The starting design was a nanobody of 116 residues, aimed at a SCAN box domain-containing protein from *Alligator mississippiensis*. Every structure and every ranking on this page was computed by a prediction model that scored the interface; nothing was measured.

Target sequence: MPKMMKDDDPEAYIEAFERHALRTGLPQDYWASQLGALVVGKVQAAYRAVPRDEARNYERVKQTILYRLEISPDHYRHLFRDRKGPDERRPWVLLQLLRDLLDK

Starting nanobody: QVQLVESGGGLVQPGGRLRLSCAASGFTFNNVVMQWYRQSPGTERELVAAIAIGNGITDYGDSVKGRFTISRDNAKTTVYLEMNSLKPEDTATYYCSANSGSDEYWGRGTQVTVSS

This is the structural model for those sequences.
Amino acid sequence: MPKMMKDDDPEAYIEAFERHALRTGLPQDYWASQLGALVVGKVQAAYRAVPRDEARNYERVKQTILYRLEISPDHYRHLFRDRKGPDERRPWVLLQLLRDLLDK
Amino acid sequence: QVQLVESGGGLVQPGGRLRLSCAASGFTFNNVVMQWYRQSPGTERELVAAIAIGNGITDYGDSVKGRFTISRDNAKTTVYLEMNSLKPEDTATYYCSANSGSDEYWGRGTQVTVSS
Repeated sequence: MPKMMKDDDPEAYIEAFERHALRTGLPQDYWASQLGALVVGKVQAAYRAVPRDEARNYERVKQTILYRLEISPDHYRHLFRDRKGPDERRPWVLLQLLRDLLDK
Repeated sequence: QVQLVESGGGLVQPGGRLRLSCAASGFTFNNVVMQWYRQSPGTERELVAAIAIGNGITDYGDSVKGRFTISRDNAKTTVYLEMNSLKPEDTATYYCSANSGSDEYWGRGTQVTVSS
């Protein structure tokens, strides 16, 4: 599995990693650490932010990385700017994300 | 001793369905990726489906996606392959495999034949 490039899409990279791990039969205890060794830049920073007691749980690592990358100020500007559709539940989206984190 | 025992193969008509089972023993089930492979005479073995037992993440070969479903039952240490909308091209010997640490284990295979 090639190391992540700074221009790679994080979600697409993670999907490719999972396919590789499934295809090669990588034991699950290794998934979180192997992904952590491959990521760079902002994704690497998000990985390092995972609490130590969750750092071996791949699903928690993945969720934390994707959540932290989605909270970027630029992401929120797009979500809140020029919304015209029925999906005007932006405050509820943030609340749902926080509840999902706390429940996990 | 590690054992993988496939069952559920047989002869079925096009459009039919079968459910394969792979009973596993002799290793920690939670910590493996389980895979189904198939091989027809004169062809290379191809990955059909894979599942990470601990978290349930799956992947499928392009030729079976949407028709086959891999699943697990942790209490029985068993992996299943639900095969729907079967085609003559699905005729093959189906093998179950597991990777645990540095070791790779294979079952003996079960024959699936799709024919009118």

Numbering is sequential along each chain, so nanobody positions may differ from standard antibody schemes.

In its modelled pose, the nanobody covered a patch formed by target residues Glu18 to Trp31, two helical stretches joined by a short loop (Gly25 to Pro27), with target Glu59 at the edge. CDR1 supplied Asn31, which hydrogen-bonded to target Asp29, Val33, which sat against Leu22 and Gly25, and Gln35, whose side chain reached the backbone of Leu22 and Arg23. In CDR2, Ala50 and Ala52 lay against Leu22, Gln28 and Trp31, Asn55 hydrogen-bonded to Glu59, and Asp59 formed a salt bridge with Arg19. CDR3 contributed mainly Asn99, against Gly25. This design was the first parent.

## p.Ala50Leu/p.Asn99Gln/p.Ser100Ala

The first candidate carried two CDR3 substitutions and one in CDR2. In the parent, Ala50 packed against target Leu22, Asn99 against Gly25, and Ser100 only grazed Pro27. The candidate ranked far worse, and the parent was kept. The model gave no reliable placement, so the new contacts are unknown. Leucine's extra bulk at position 50 may have been hard to fit, but the three effects cannot be separated.

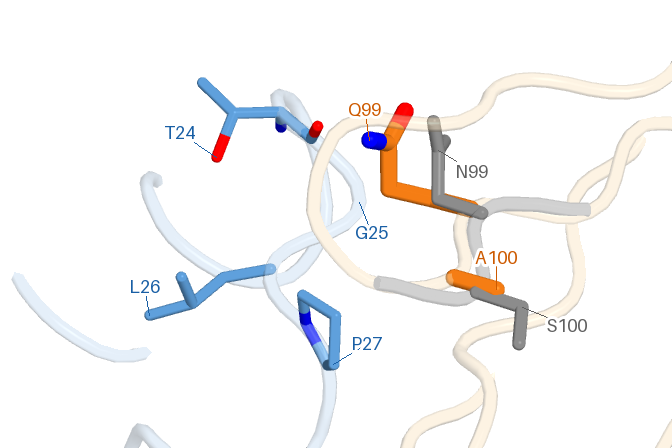
p.Asn99Gln and p.Ser100Ala near target Thr24, Gly25, Leu26 and Pro27, laid onto the parent's pose, with old side chains gray, new ones orange and target residues blue. These views use one predicted model apiece and draw its polar contacts as dashes; the description keeps to bonds found in a majority of the models.

## p.Val33Trp/p.Ile53Met/p.Ile57Ala

Val33 in CDR1 packed on target Leu22 and Gly25. The two CDR2 isoleucines made only light contact, Ile53 with Gln28, and Ile57 with Glu18, Leu22, Trp31 and Glu59. The modelled interface deteriorated severely, leaving the parent in place. No trustworthy pose emerged. Tryptophan is much larger than valine and may have been too big for this spot, though the other two substitutions could also have contributed.

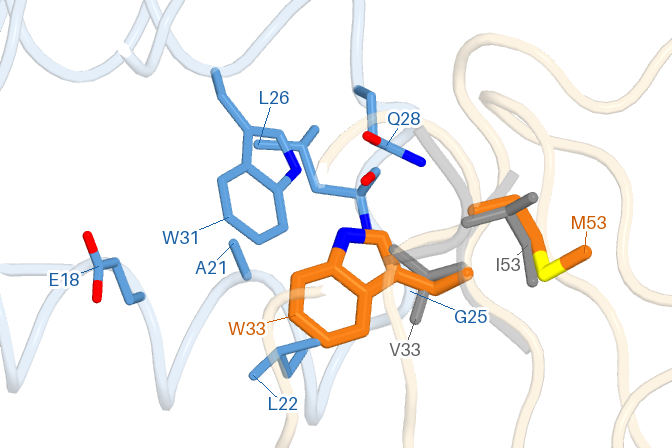
p.Val33Trp and p.Ile53Met laid onto the parent's pose, with target Leu22, Gly25, Gln28 and Trp31 among the residues drawn.

## p.Ala50Val/p.Asp59Glu/p.Ser100Gly

Ala50 sat on target Leu22, while Asp59, also in CDR2, packed on Arg19 and Leu22 and paired its negative charge with Arg19. Ser100 brushed Pro27. This candidate too ranked far worse and was dropped. Its binding mode was not resolved with confidence. Glutamate keeps the charge of aspartate but is longer, and valine is bulkier than alanine; either change in size could have mattered.

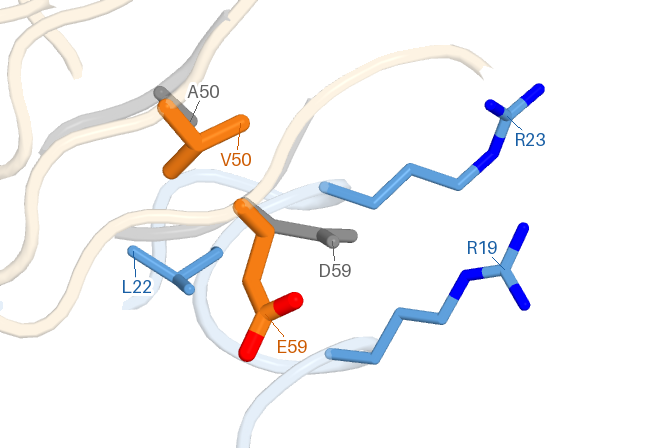
p.Asp59Glu and p.Ala50Val beside target Arg19, Leu22 and Arg23, laid onto the parent's pose.

## p.Gly101Trp

This was a single substitution in CDR3, where Gly101 had only a marginal contact with target Pro27. The ranking was essentially unchanged, so the parent stayed. The new Trp101 packed on target Tyr30, an aromatic partner the glycine had not touched. The added contact evidently brought no net predicted gain, and the contacts do not show what offset it.

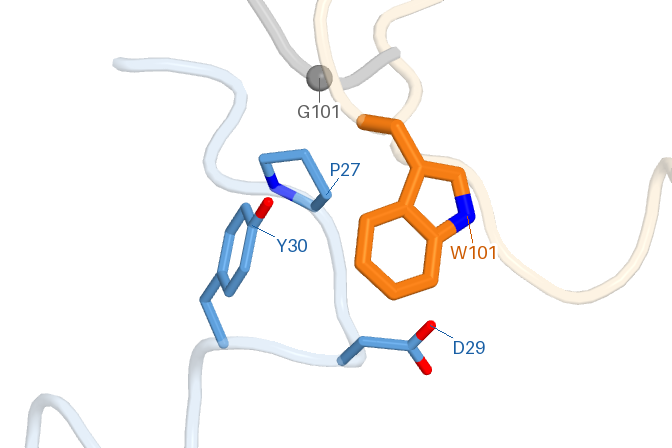
p.Gly101Trp with target Pro27, Asp29 and Tyr30.

## p.Val32Ala/p.Ala52Ser/p.Ser100Ala

Val32 in CDR1 made a hydrogen bond to target Gln28 through its own backbone. Ala52 in CDR2 packed on Gln28 and Trp31, and Ser100 lightly touched Pro27. The candidate ranked worse than the parent, which was retained. With no dependable pose, the new contacts could not be read. Serine is more polar than alanine and may have suited the surface of Trp31 less well, but the share of each substitution is open.

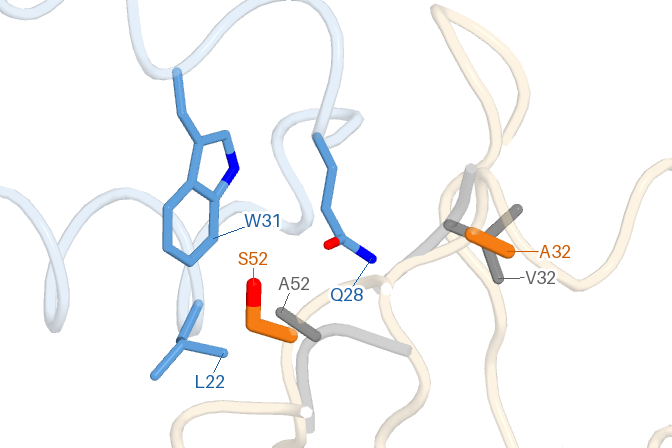
p.Ala52Ser and p.Val32Ala near target Leu22, Gln28 and Trp31, laid onto the parent's pose.

## p.Ser100Thr

Here position 100 was changed alone. Ser100 had little more than a glancing contact with target Pro27. The modelled interface deteriorated, and the substitution was not carried forward. The pose was uncertain, so the reason is tentative: threonine keeps the hydroxyl but adds a methyl group, and that extra size may have been unwelcome.

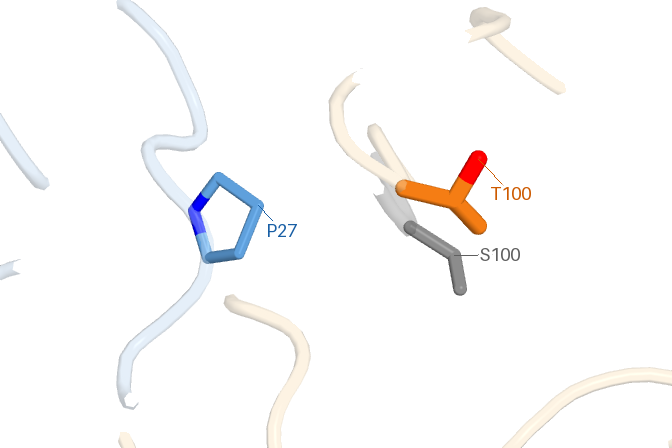
p.Ser100Thr facing target Pro27.

## p.Ile51Val/p.Ala52Arg/p.Ile53Tyr

All three substitutions lay in CDR2. Ile51 touched target Leu22 slightly, Ala52 packed on Gln28 and Trp31, and Ile53 skirted Gln28. The candidate ranked far worse; the parent was unchanged. The model could not place it convincingly. Arginine put a long, charged side chain where a small alanine had been, which is a plausible cause, though not an isolated one.

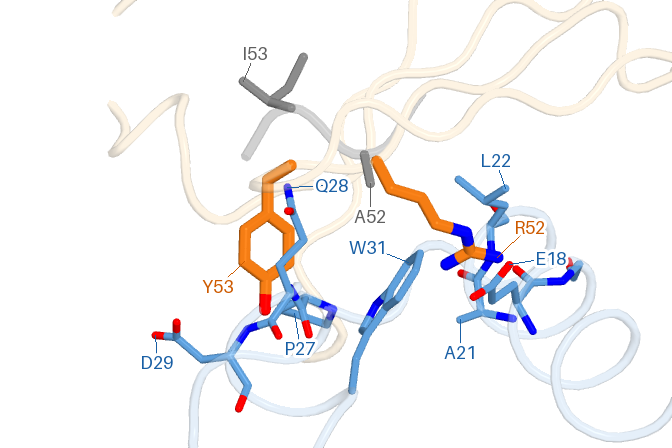
p.Ala52Arg and p.Ile53Tyr laid onto the parent's pose, with target Leu22, Gln28, Asp29 and Trp31 among the residues drawn.

## p.Asn31Leu/p.Ile53Asp/p.Gly101Glu

Asn31 in CDR1 hydrogen-bonded to both the side chain and the backbone of target Asp29 and packed against it. Ile53 and Gly101 had only faint contacts, with Gln28 and Pro27 respectively. A much worse ranking followed, and the parent stood. No firm pose was available. Leucine cannot form the side-chain hydrogen bonds asparagine made, a likely loss, but two new acidic residues arrived with it.

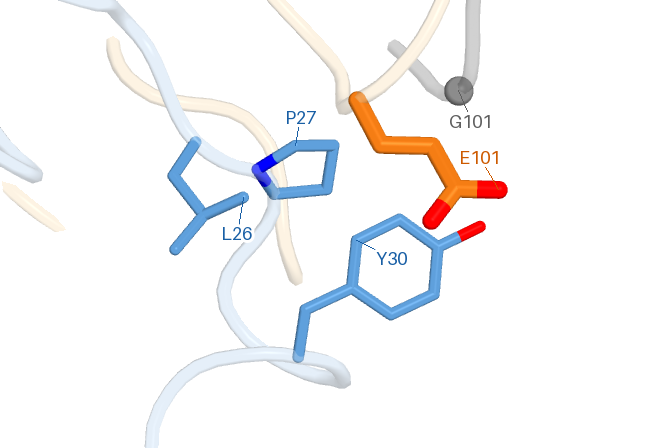
p.Gly101Glu near target Leu26, Pro27 and Tyr30, laid onto the parent's pose.

## p.Gly54Ser

Gly54, in CDR2, made a hydrogen bond from its backbone to target Gln28. The substitution was tested alone. It ranked better and became the new parent. Ser54 kept the backbone hydrogen bond and added one from its side chain to the same glutamine. The small polar hydroxyl probably accounts for the predicted gain.

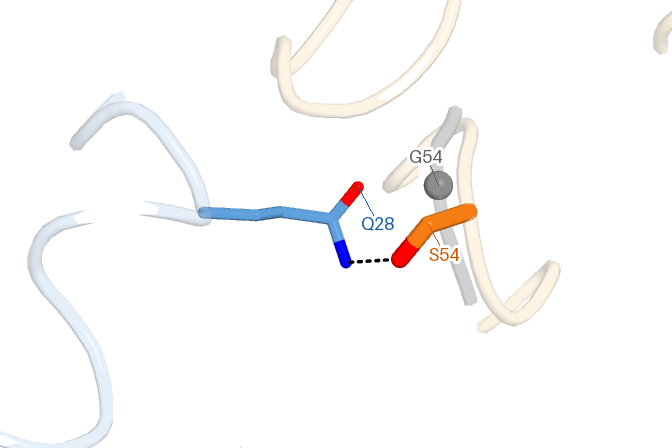
p.Gly54Ser beside target Gln28.

## p.Asn30Tyr/p.Ile57Leu

Built on the Ser54 parent, this candidate changed Asn30 in CDR1, which hardly met target Gln28, and Ile57 in CDR2, which packed on Leu22. The modelled interface improved, and both substitutions were carried forward. Tyr30 still made only slight contact with Gln28. Leu57 packed on Glu18 and Trp31 instead of Leu22, and the unchanged Asn31 now also packed on Gln28. The better hydrophobic contact with Trp31 may have helped, but the pair was not separated.

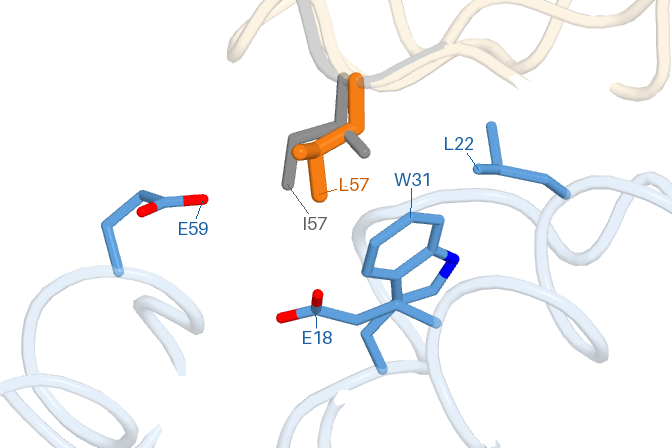
p.Ile57Leu with target Glu18, Leu22, Trp31 and Glu59.

## p.Asn99Lys/p.Ser100Ala/p.Glu104Thr

In CDR3 of the current parent, the Asn99 side chain hydrogen-bonded to the backbone of target Gly25 and packed on Gly25 and Pro27. Ser100 skimmed Pro27, and Glu104 had no lasting contact. The candidate ranked better, so all three substitutions entered the parent. Lys99 hydrogen-bonded to the backbone of target Thr24 and packed on Pro27, while Ala100 and Thr104 made no steady contact. The longer lysine's new reach is the only visible gain, but the other two cannot be ruled out as contributors.

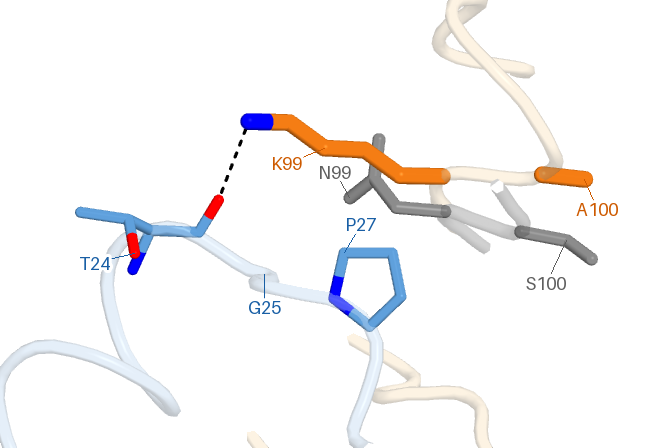
p.Asn99Lys and p.Ser100Ala near target Thr24, Gly25 and Pro27.

## p.Val33Arg/p.Lys99Arg

Val33 now packed on target Leu22, Gly25 and Trp31, and Lys99 held its contacts with Thr24 and Pro27. Both were replaced by arginine. The candidate ranked far worse and was discarded. Its pose was too uncertain to interpret directly. A large positive charge in place of valine, among hydrophobic neighbours, is the likelier problem, since Lys99 already carried that charge.

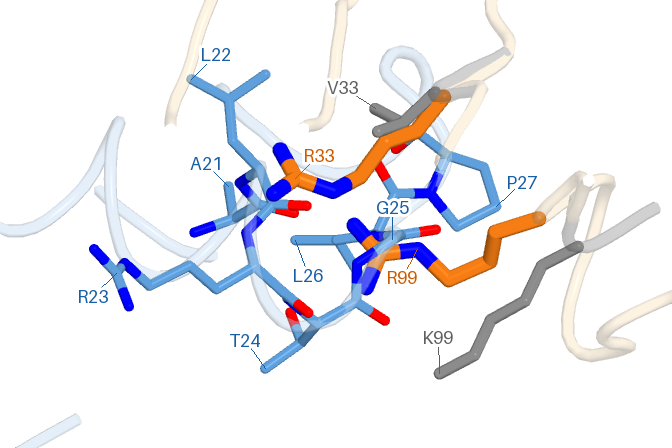
p.Val33Arg and p.Lys99Arg laid onto the parent's pose, with target Leu22, Thr24, Gly25 and Pro27 among the residues drawn.

## p.Tyr30Asn/p.Ser54Gly/p.Leu57Ile

These substitutions restored the starting residues at three positions while leaving the CDR3 changes in place. Tyr30 lightly touched target Gln28, Ser54 hydrogen-bonded to it through both backbone and side chain, and Leu57 packed on Glu18 and Trp31. The modelled interface deteriorated greatly, and the parent held. Gly54 lost both hydrogen bonds, Ala52 no longer packed on Gln28, and Asp59 left Leu22. Ile57 packed on Glu18 and Leu22, and Lys99 gained packing on Gly25. Weaker contact with Gln28 probably contributed.

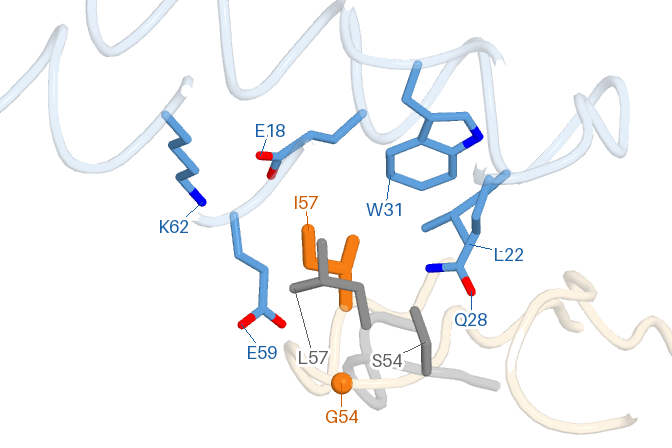
p.Leu57Ile and p.Ser54Gly, with target Leu22, Gln28, Trp31 and Glu59 among the residues drawn.

## p.Asn31Lys/p.Val32Leu

Asn31 hydrogen-bonded to target Asp29 and, backbone to backbone, to Gln28, and packed on both. Val32 barely met Gln28. The candidate ranked worse and was not adopted. Lys31 formed a salt bridge with Asp29 and kept the backbone bond, but its packing on Gln28 was gone; Leu32 had no steady contact, and Gln35 gained packing on Gly25. An opposite charge was evidently not enough here, and the contacts do not fully explain why.

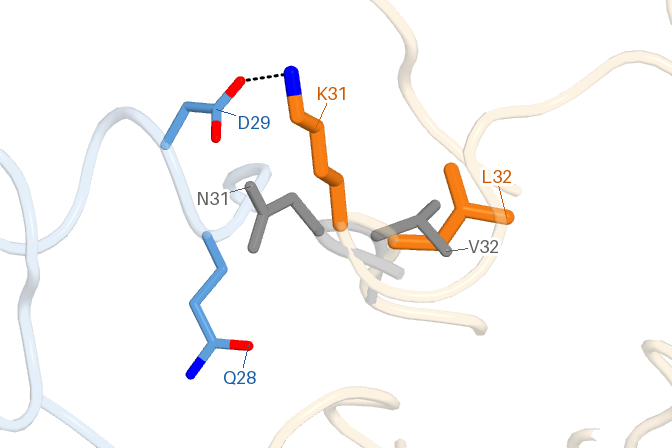
p.Asn31Lys and p.Val32Leu near target Gln28 and Asp29.

## p.Ile51Trp/p.Ala52Asn

Ile51 touched target Leu22 only lightly, and Ala52 packed on Gln28 and Trp31. This CDR2 pair ranked far worse, so the parent was kept. No credible pose was obtained. Both new side chains were larger than the old ones, and crowding is a reasonable suspicion.

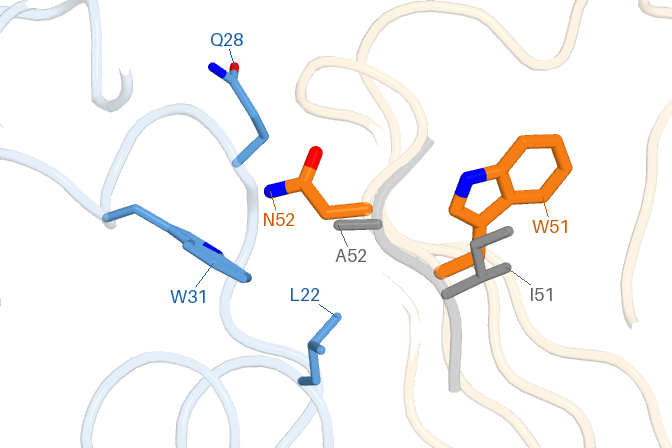
p.Ala52Asn and p.Ile51Trp near target Leu22, Gln28 and Trp31.

## p.Asn55Val

Asn55, in CDR2, hydrogen-bonded to target Glu59 and was changed alone. The candidate ranked far worse, and asparagine remained. Val55 still packed on Glu59 but had lost the hydrogen bond. A nonpolar side chain could not replace that polar contact, which probably explains the decline.

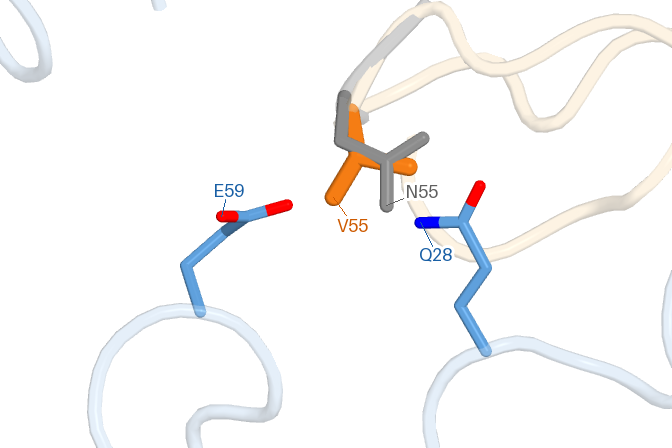
p.Asn55Val near target Gln28 and Glu59, with the old binder laid onto the new pose.

## p.Asn31Thr/p.Asp59Ile

Asn31 had its contacts with target Gln28 and Asp29, and Asp59 formed salt bridges with Arg19 and Arg23 while packing on Arg19 and Leu22. The modelled interface deteriorated, and neither substitution was kept. Thr31 retained the backbone bond to Gln28 and packing on Asp29, but not the hydrogen bond to Asp29. Ile59 packed on Arg19, Leu22 and Arg23 without any salt bridge, and Tyr60 lost its backbone hydrogen bond to Arg23. Losing the negative charge beside two arginines was probably costly.

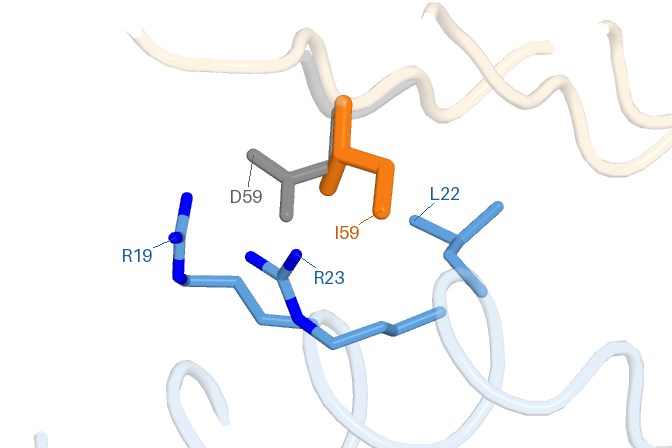
p.Asp59Ile with target Arg19, Leu22 and Arg23.

## p.Ile51Asn/p.Asn55Asp/p.Leu57Lys

Ile51 grazed target Leu22, Asn55 hydrogen-bonded to Glu59, and Leu57 packed on Glu18 and Trp31. The candidate ranked far worse, and the parent stayed as it was. Asn51 kept the light contact. Lys57 formed a salt bridge with Glu59 and packed on Glu18, Leu22 and Trp31, but Asp55 placed a negative charge close to that same glutamate, and Asn31 lost its packing on Gln28. Repulsion between Asp55 and Glu59 is a likely factor, not a proven one.

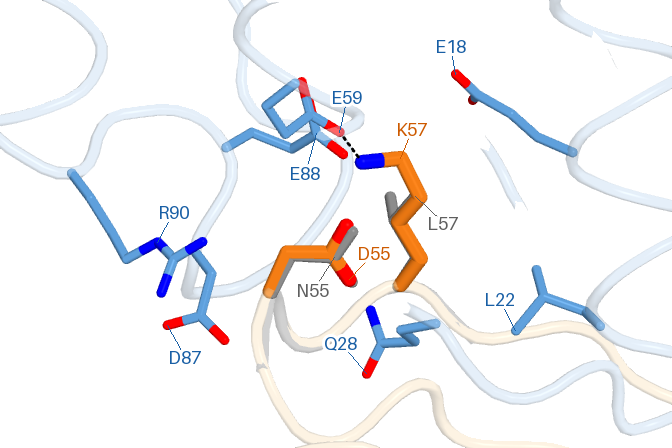
p.Leu57Lys and p.Asn55Asp, with target Glu18, Leu22, Gln28 and Glu59 among the residues drawn.

## The best design

The parent left standing carried p.Asn30Tyr/p.Gly54Ser/p.Ile57Leu/p.Asn99Lys/p.Ser100Ala/p.Glu104Thr and ranked far better than the starting design, with a confidently predicted interface.

Final nanobody: QVQLVESGGGLVQPGGRLRLSCAASGFTFYNVVMQWYRQSPGTERELVAAIAISNGLTDYGDSVKGRFTISRDNAKTTVYLEMNSLKPEDTATYYCSAKAGSDTYWGRGTQVTVSS

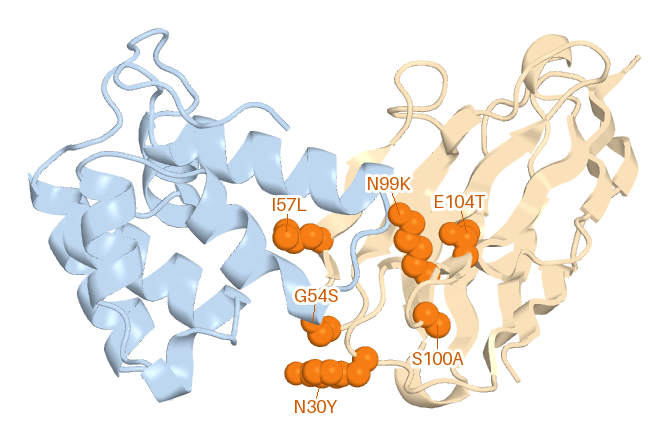
The whole final complex, target pale blue and binder pale orange, with side chains that differ from the start as orange spheres.

## What this target wants from a binder

The predictions favored a compact, mostly small-residue surface against target Leu22 and Trp31, ringed by precise polar contacts. Val33, Ala50 and Ala52 formed its core. Larger residues at 33 and 50, and more polar ones at 52, always appeared in candidates that ranked worse, though never alone. At position 57, leucine was the favored hydrophobic residue, again only in combination.

Around that core, Asn55 was best left as a neutral, polar partner for target Glu59: valine alone was strongly disfavored, and aspartate brought like charges together. Ser54 had the clearest support, adding a side-chain hydrogen bond to Gln28. Asp59 suited the positive pair Arg19 and Arg23, and Asn31 suited Asp29 and Gln28; no replacement at either position ranked better, but each was tested alongside others. Gln35 also reached the target backbone but was never varied.

In CDR3, lysine at 99 was favored near Thr24 and Pro27, with its share of the gain unresolved. Threonine at 100 was disfavored on its own, whereas alanine there gave mixed results that depended on its companions. A bulky aromatic residue at 101 found a partner in target Tyr30 without improving the ranking, a reminder that an extra contact is not necessarily a gain. What the predictions advised against was bulk or charge in the central patch, acid beside Glu59, and loss of the acid facing the arginines.